The target is a DUF2442 domain-containing protein from Pseudomonadota, possibly one domain of it: MYPSVKHVVPAEDYTLSIDFDNGERGTLDMKPFLDFGVFQRLKDRAAFNRVRVVFDTVEWDTGIDLDPEFVYRKCRLLNTQQSDAPTHISESAKPA

The starting binder is a nanobody (VHH): EVQLVESGGGLVQAGGSLRLSCVASGITVEDAALAWYRQPPGNERDWVATILLGIRDHADSVKGRFTVSRDNAKNTLYLQMNSLEPEDTATYYCWDEQRNIWGQGTLVTVSS

Predicted starting complex, target first:
């Protein structure tokens, strides 16, 4: 059973920042998939940005959607430990 | 060698449902960009639906009625067709976009 997508934010580099309902967060890189057929329409940045949570996953306004299992399995989870002190850690030090 | 074999076509009444299968060998369906196309009698081949991993899209004419899916354990691509209309009559083909390989097709006939 795979966690449901709770929140999604598209980025300029064709990645999605995803929050799951189990508290996990991650990044899904869409670039490897955008060279294939009908999915090339998402290379248009305006189209890529029109993504939203629908039920337990994400869907673009074009109607393209993602299988929830795929989202969770391919997401690079951001559970990597911070090596550092609890204060003065800049949130902007995380990867862009 | 890569092969795609469609099945599940047949004669069905308007309003009915049918599920087409495309069994793949020589590739892993989970990793492939696969599509359904259809060719109505005497017409050009039209795109129906595409799946790449967990990314799916459907033609406007079938949206809400047809759903592409896959079963990785059986290495099989599916097309679930509901609310069939006579205009859906066609030979349906499975296509591997990356390798440009087509199946032999399966005929769907929708009678009114």
């Amino acid at each position: 059973m795979y966690p449901s997508v709770k929140h999604v934010v598209p980025a300029e580099d064709y990645t999605l920042s995803i929050d799951f309902d189990n508290g996990e967060r991650g990044t899904l890189d869409m670039k490897p998939f955008l060279d294939f057929g009908v999915f090339q329409r998402l290379k248009d940045r305006a189209a890529f940005n029109r993504v939203r949570v629908v039920f337990d996953t994400v869907e673009w306004d074009t109607g393209i959607d993602l299988d929830p299992e795929f989202v969770y399995r391919k997401c690079r989870l951001l559970n990597t430990q911070q090596s550092d002190a609890p204060t003065h850690i800049s949130e902007s030090a995380k990867p862009a | 060698e890569v092969q795609l074999v469609e099945s599940g076509g047949g004669l069905v009444q308007a309003g009915g449902s049918l599920r087409l299968s495309c069994v793949a060998s020589g590739i892993t369906v989970e990793d492939a960009a696969l599509a359904w196309y259809r060719q109505p009698p005497g017409n050009e081949r039209d795109w129906v639906a595409t799946i790449l991993l967990g990314i799916r899209d459907h033609a406007d004419s079938v949206k809400g009625r047809f759903t592409v899916s896959r079963d990785n354990a059986k290495n099989t691509l599916y097309l679930q067709m509901n609310s069939l209309e006579p205009e859906d009559t066609a030979t349906y083909y499975c296509w591997d976009e990356q390798r440009n390989i087509w199946g032999q097709g399966t005929l769907v006939t929708v009678s009114s």

The site on the target combines helical residues (Phe33, Leu34, Val38, Phe39, Arg41, Pro68, Phe70), strand residues (Thr57, Glu59, Gly63, Ile64, Asp65, Leu66) and loop residues (Met30, Phe36, Gly37, Thr62, Asp67). Numbering is sequential along each chain, with no antibody scheme. All structures and binding effects here are computed, and none is measured. Each variant carries swaps in the binder and is compared with the template, the best design so far.

Problem 1. In the binder's CDR2, Arg56 makes a backbone hydrogen bond and a salt bridge with target Asp65. In CDR3, Glu97 rests on target Phe36 and hydrogen-bonds to the Gly37 backbone. How does Arg56Gly/Glu97Ile fare?

Solution. It scores below the template, and no reliable pose emerges. Glycine cannot form the salt bridge, nor isoleucine a side-chain hydrogen bond, so either swap could be responsible.

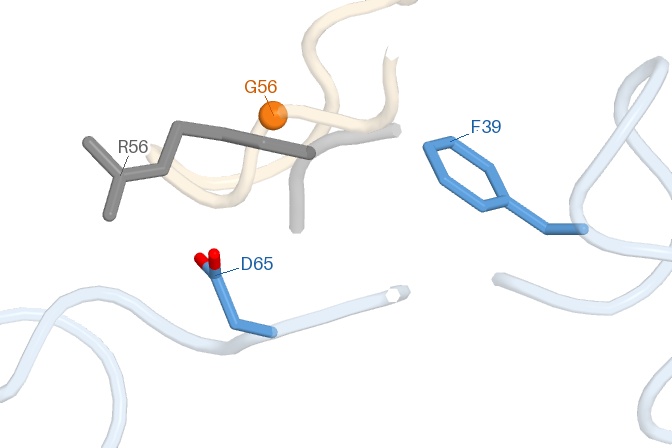
Arg56Gly overlaid on the template's pose near target Phe39 and Asp65, with the old side chain gray, the new one orange and target residues blue. Here and below, any dashes link polar atoms that lie close in one sampled model; the discussion ignores those that don't recur across predictions.

Problem 2. Binder Ala33, in CDR1, touches target Phe36. Binder Asp57, in CDR2, lies against target Val38 and Ile64 and pairs with Arg41. What does Ala33Leu/Asp57Tyr do?

Solution. It is expected to enhance affinity greatly and becomes the template. Leu33 reaches target Phe39, while Tyr57 covers target Val38, Arg41, Gly63 and Ile64 and hydrogen-bonds to Arg41. Binder Arg56 now also packs against target Asp65. The added packing plausibly outweighs losing the Arg41 salt bridge, binder Trp47's contact with target Val38 and binder Glu97's hydrogen bond.

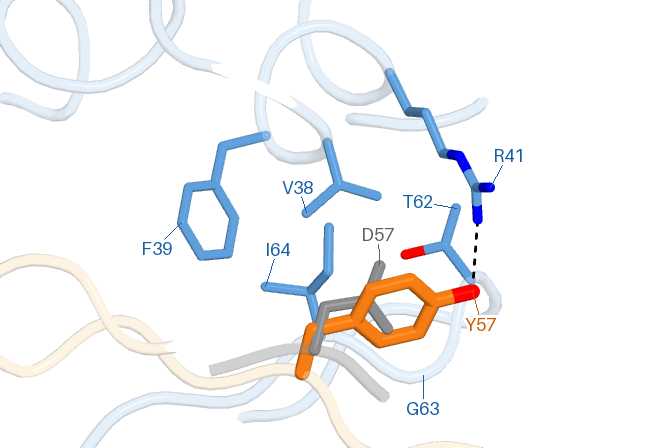
Asp57Tyr among target Val38, Arg41, Gly63 and Ile64.

Problem 3. In CDR2, binder Leu52 sits on target Phe36 and Phe39, and binder Gly54 hydrogen-bonds to Asp67, backbone to backbone. What follows from Leu52Asn/Gly54Arg?

Solution. The variant scores far below the template and cannot be placed with confidence. Asparagine is a poor match for aromatic rings, and arginine may crowd the backbone pairing.

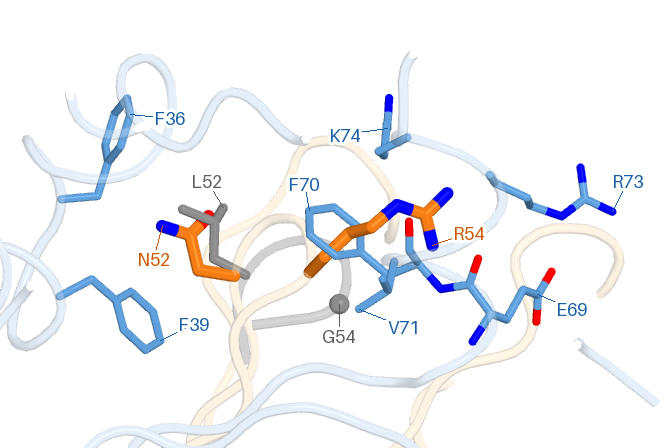
Leu52Asn/Gly54Arg overlaid on the template's pose near target Phe36, Phe39 and Phe70.

Problem 4. Binder Arg56 keeps its bonds to target Asp65 and also lies against Asp67, while binder Glu97 now only grazes target Gly37. How does Arg56Val/Glu97Gly compare?

Solution. It is expected to reduce affinity sharply, and its pose is uncertain. Since Glu97 contributes little contact, the likelier cause is removing a positive charge beside the target's aspartates.

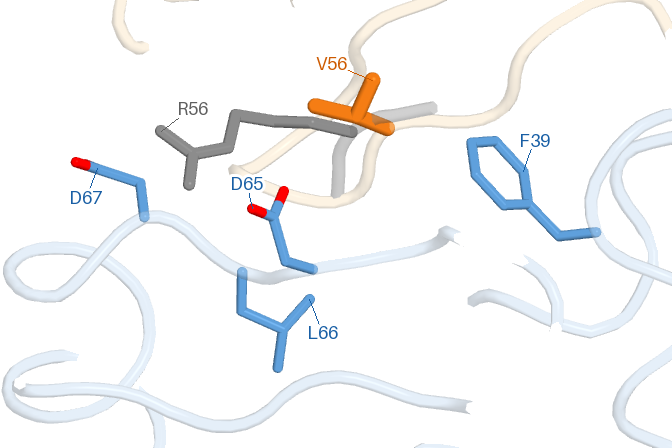
Arg56Val beside target Asp65, Leu66 and Asp67.

Problem 5. In CDR2, binder Leu53 contacts target Phe33 and Phe70, and binder Ile55 nestles among Met30, Phe33, Phe39, Leu66 and Phe70. What is the effect of Leu53Met/Ile55Trp?

Solution. This pair scores far below the template. Met53 keeps both phenylalanine contacts. Trp55 gains target Leu34, Leu42, Trp60 and Ile64 but loses Phe70, and binder framework Lys63 loses its hydrogen bond to the target's Gly63 backbone. The large ring may force a poorer fit despite touching more residues.

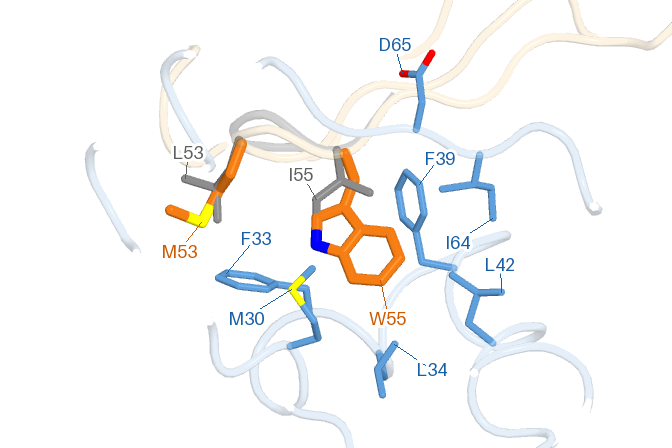
Leu53Met/Ile55Trp near target Met30, Phe33, Leu34, Phe39 and Leu42.

Problem 6. Binder Leu52 lies on target Phe36 and Phe39, and binder Ile55 occupies the hydrophobic pocket around Met30 and Leu66. Where does Leu52Ile/Ile55Arg lead?

Solution. Predicted affinity falls steeply, and the binder takes a different pose. Ile52 meets target Phe39 and Phe70, while Arg55 lies against Asp65 and Asp67, forming a salt bridge with Asp65. Burying a charge is costly, which probably explains why Arg55 ends up outside the pocket.

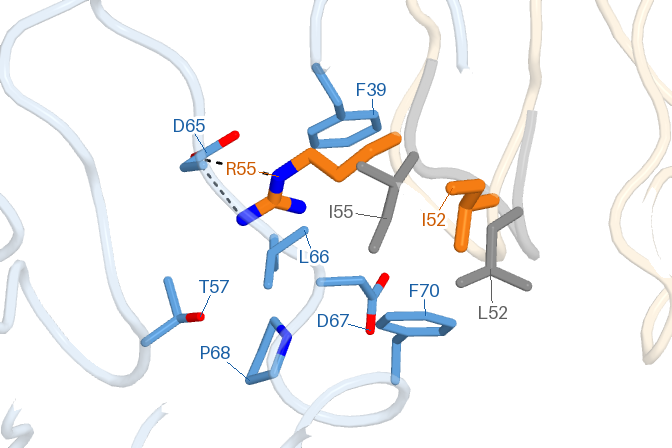
Leu52Ile/Ile55Arg, with the old binder overlaid on the new pose, near target Phe39, Asp65, Asp67 and Phe70.

Problem 7. Binder Arg56 pairs with target Asp65, and binder Glu97 brushes target Gly37. How does Arg56Lys/Glu97Asp perform?

Solution. Although both charges are preserved, it scores far below the template, with no dependable pose. Arginine's flat, hydrogen-bonding guanidinium group may matter beyond its charge, though shortening Glu97 could also contribute.

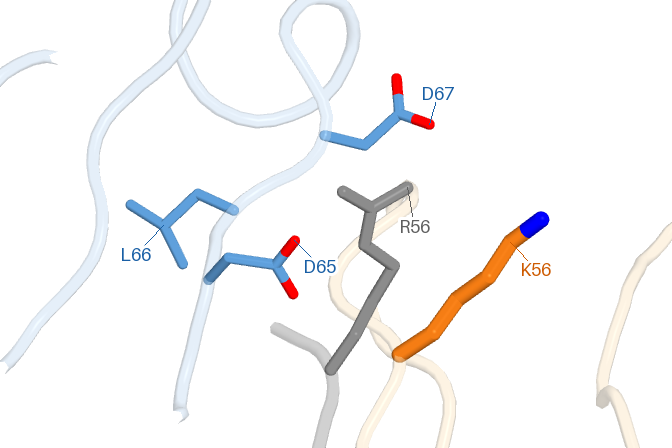
Arg56Lys beside target Asp65, Leu66 and Asp67.

Problem 8. Binder Ile55 fills the target's pocket, and its neighbor Arg56 holds target Asp65. What happens with Ile55Met/Arg56Tyr?

Solution. A large loss of affinity is predicted, and the binding mode is unresolved. Methionine remains hydrophobic, whereas tyrosine gives up the salt bridge, so suspicion falls more on position 56.

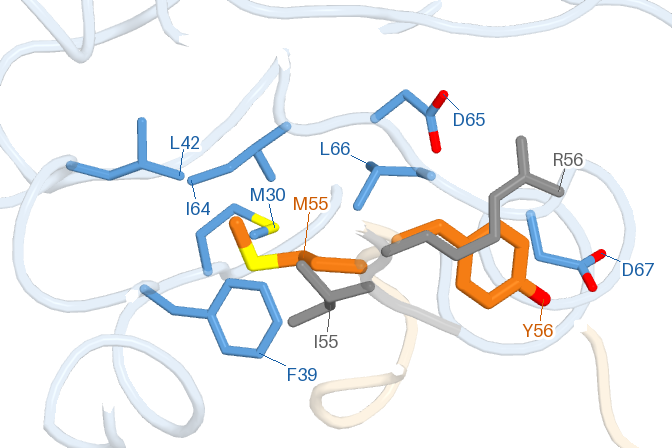
Ile55Met/Arg56Tyr overlaid on the template's pose near target Met30, Phe39, Asp65 and Leu66.

Problem 9. Binder Gly54 pairs with the backbone of target Asp67. Binder Tyr57 covers target Val38, Gly63 and Ile64 and hydrogen-bonds to Arg41. What about Gly54Arg/Tyr57Leu?

Solution. The variant lands far below the template and has no trustworthy pose. Leucine lacks tyrosine's hydroxyl and broad ring, but Gly54Arg also appears in variant 3 and might suffice to explain the drop.

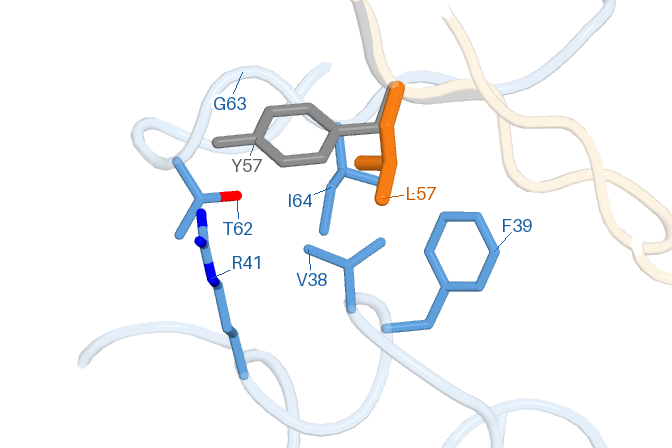
Tyr57Leu overlaid on the template's pose near target Val38, Arg41, Gly63 and Ile64.

Problem 10. In CDR2, binder Ile51 scarcely reaches target Phe39, and binder Leu53 rests on Phe33 and Phe70. What does Ile51Leu/Leu53Glu bring?

Solution. It scores far above the template and replaces it. Leu51 remains marginal, while Glu53 keeps both phenylalanine contacts and adds a salt bridge to target Lys74. Binder Leu52 also picks up target Phe33. The new charge pair may help, but so may a subtle reshaping of the loop by Leu51.

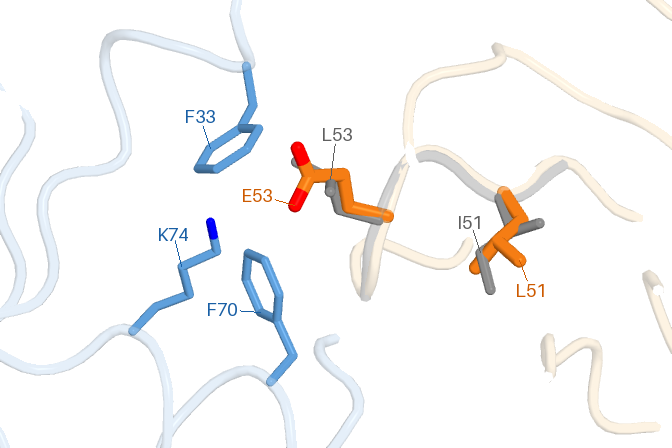
Ile51Leu/Leu53Glu near target Phe33, Phe70 and Lys74.

Problem 11. Binder Gly54 bonds to the target's Asp67 backbone, next to binder Ile55 in the pocket. How does Gly54Ser/Ile55Tyr turn out?

Solution. It is expected to reduce affinity greatly, and no firm pose is found. Tyrosine may be too bulky for the pocket, and serine may disfavor a backbone shape that glycine adopts easily.

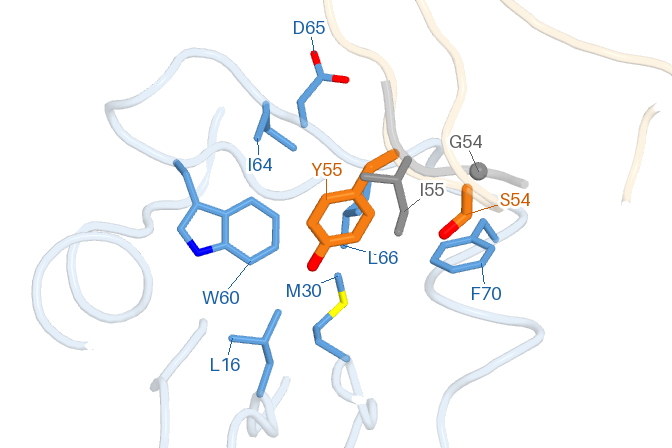
Gly54Ser/Ile55Tyr overlaid on the template's pose near target Met30, Trp60, Leu66 and Phe70.

Problem 12. Binder Glu53 touches target Phe33 and Phe70 and pairs with Lys74, while binder Ile55 contacts Met30, Phe33, Phe39, Leu66 and Phe70. What comes of Glu53Tyr/Ile55Leu?

Solution. This variant scores above the template and is carried forward. Tyr53 stays on both phenylalanines without the salt bridge, so that bridge appears dispensable. Leu55 keeps the same partners as isoleucine. Aromatic packing at 53 or a better shape at 55 could explain the gain, but the contacts cannot distinguish them.

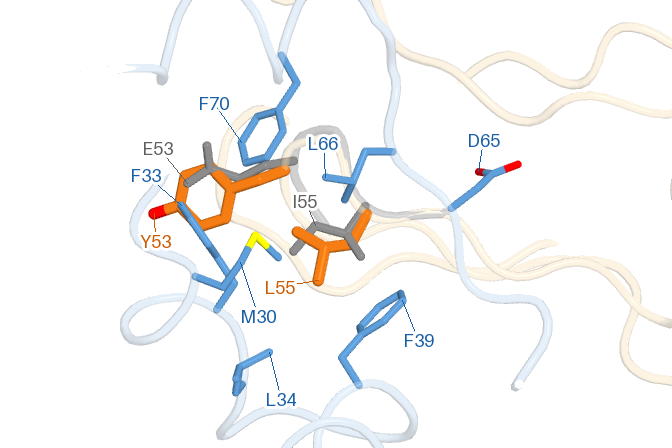
Glu53Tyr/Ile55Leu near target Met30, Phe33, Phe39, Leu66 and Phe70.

Problem 13. Binder Gly54 pairs with target Asp67, and binder Leu55 now occupies the pocket. How does Gly54Ala/Leu55Lys rank?

Solution. It scores far below the template, without a credible pose. Lysine brings charge to a hydrophobic position, as arginine does in variant 6, which probably masks any effect of alanine.

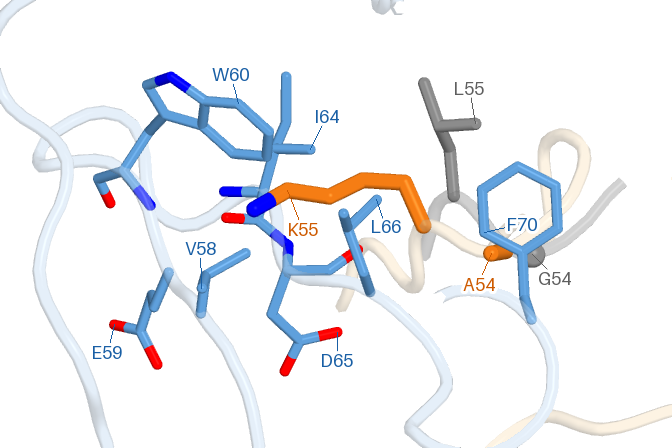
Gly54Ala/Leu55Lys overlaid on the template's pose near target Trp60, Ile64, Leu66 and Phe70.

Problem 14. Binder Gly54 hydrogen-bonds to the target's Asp67 backbone, and binder Glu97 skims target Gly37. What does Gly54Asp/Glu97Phe change?

Solution. Predicted affinity drops sharply, and the pose cannot be pinned down. Aspartate may disturb the loop and be repelled by target Asp67, though the phenylalanine's share is unknown.

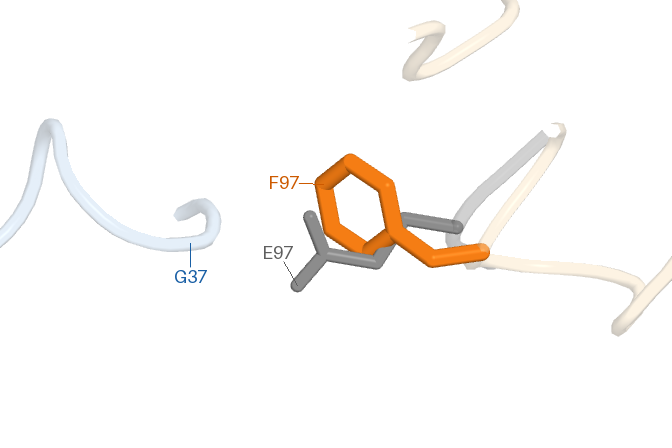
Glu97Phe overlaid on the template's pose near target Gly37.

Problem 15. Binder Leu33 lies against target Phe36 and Phe39, and binder Leu52 against those rings and Phe33. What results from Leu33Glu/Leu52Met?

Solution. The pair is expected to reduce affinity substantially. Glu33 makes only glancing contact with target Phe36, Gly37 and Val38, and Met52 loses target Phe33. Both swaps thin the hydrophobic cover over the aromatic patch, a likely reason for the loss.

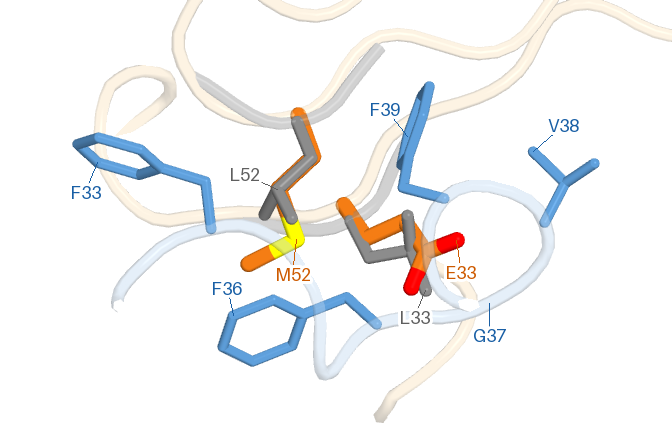
Leu33Glu/Leu52Met near target Phe33, Phe36, Gly37, Val38 and Phe39.

Problem 16. With binder Gly54 bonded to target Asp67 and binder Glu97 at the fringe of target Gly37, how does Gly54Asn/Glu97Tyr do?

Solution. It scores far below the template and yields no convincing pose. Even asparagine, which often substitutes for glycine in turns, fares poorly here. Glycine may be uniquely suited, but every variant altering Glu97 also lacks a clear pose, so the cause stays open.

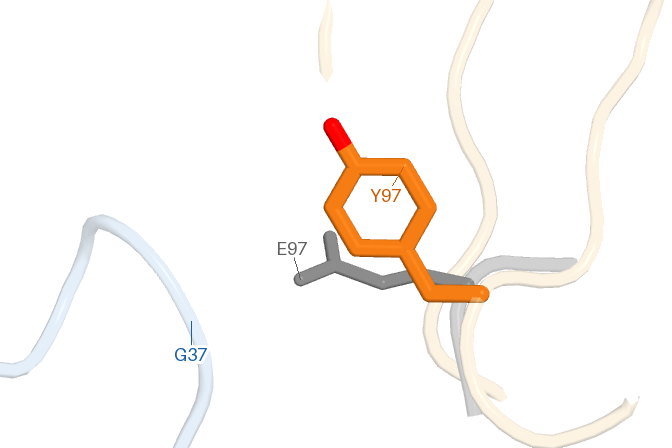
Glu97Tyr overlaid on the template's pose near target Gly37.

Problem 17. Binder Leu51 only just reaches target Phe39, and binder Gln98, in CDR3, lightly touches Phe36. What is the verdict on Leu51Tyr/Gln98Met?

Solution. It is expected to reduce affinity. Tyr51 gains a hydrogen bond to target Asp67, while Met98 makes no consistent contact. These changes do not readily explain the decline, although the larger ring might disturb CDR2.

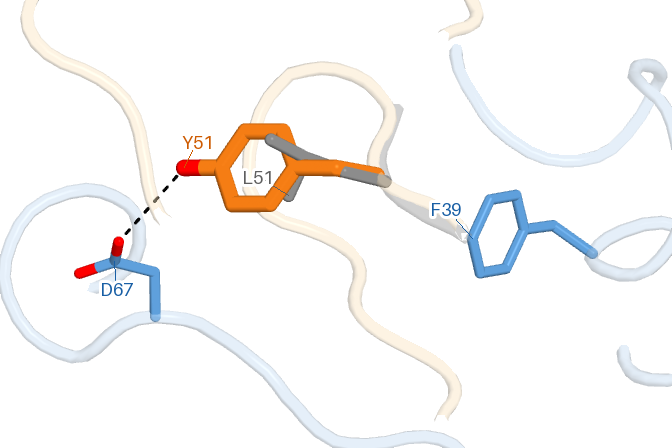
Leu51Tyr near target Phe39 and Asp67.

Problem 18. In CDR2, binder Thr50 contacts target Phe39, and binder Tyr53 rests on Phe33 and Phe70. How does Thr50Tyr/Tyr53Leu compare?

Solution. The variant falls far below the template. Tyr50 touches target Val38 as well as Phe39, and Leu53 keeps both phenylalanines. Because earlier templates accommodate Leu53, crowding by Tyr50 is a reasonable suspect, though losing the ring at 53 may also cost something.

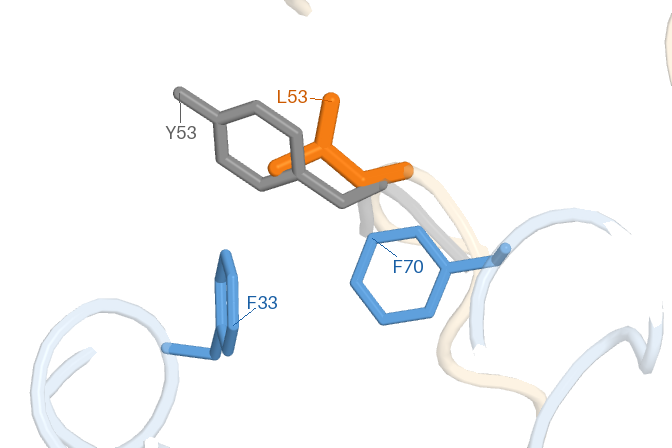
Tyr53Leu beside target Phe33 and Phe70.

Problem 19. Binder Tyr53 lies on target Phe33 and Phe70. Binder Tyr57 covers target Val38, Phe39, Gly63 and Ile64 and hydrogen-bonds to Arg41. What does Tyr53Arg/Tyr57Asp do?

Solution. It scores below the template. Arg53 retains both phenylalanines but puts a positive charge near target Lys74. Asp57 restores the salt bridge to target Arg41 while losing Gly63, and binder Trp47 regains target Val38. Repulsion at 53 and reduced coverage at 57 may both contribute.

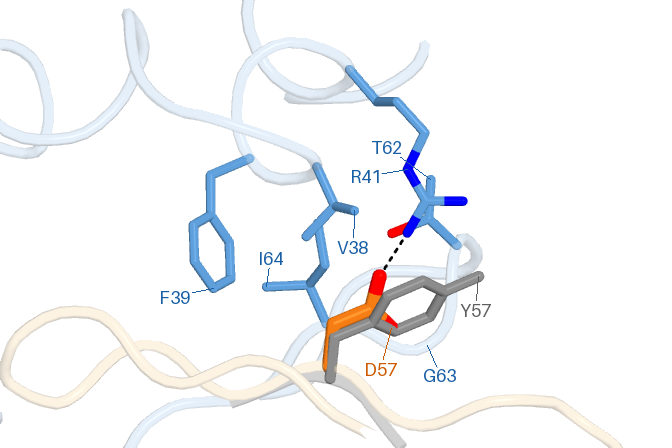
Tyr57Asp among target Val38, Phe39, Arg41, Gly63 and Ile64.

The best design overall is variant 12, which scores far above the start and has a confidently predicted interface. Relative to the start, it carries Ala33Leu/Ile51Leu/Leu53Tyr/Ile55Leu/Asp57Tyr.

Its sequence is: EVQLVESGGGLVQAGGSLRLSCVASGITVEDALLAWYRQPPGNERDWVATLLYGLRYHADSVKGRFTVSRDNAKNTLYLQMNSLEPEDTATYYCWDEQRNIWGQGTLVTVSS

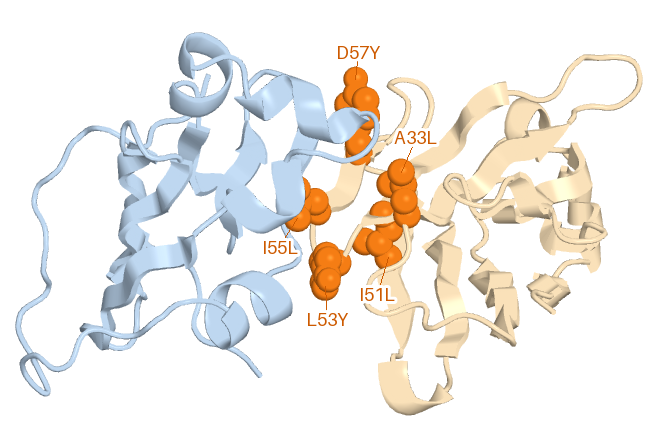
The whole final complex, with the target pale blue, the binder pale orange and side chains that differ from the start as orange spheres.

For this target, the predictions favor a CDR2 that covers the aromatic patch and pairs with the backbone at target Asp65 and Asp67. Binder position 55 suits a branched aliphatic side chain, leucine or isoleucine, among target Met30, Phe33, Phe39, Leu66 and Phe70. Leucines at binder positions 33 and 52 cover target Phe36 and Phe39, helped by a compact Thr50 against Phe39. Binder position 53 is more tolerant: the best designs use tyrosine against target Phe33 and Phe70, or glutamate that also reaches Lys74.

The predictions also favor keeping binder Gly54 opposite target Asp67, arginine at 56 for Asp65, and tyrosine at 57 over Val38 and Ile64 with a hydrogen bond to Arg41. Binder framework Lys63 adds a salt bridge to target Glu59 and a hydrogen bond to the Gly63 backbone.

In the binder, they disfavor charge or large rings at 55, polar replacements at 33 and 52, tyrosine at 50 or 51, positive charge at 53, and changes to Gly54, Arg56 or Glu97. Since every swap is tested alongside another, these preferences are inferences, and added contacts alone do not reliably raise predicted affinity.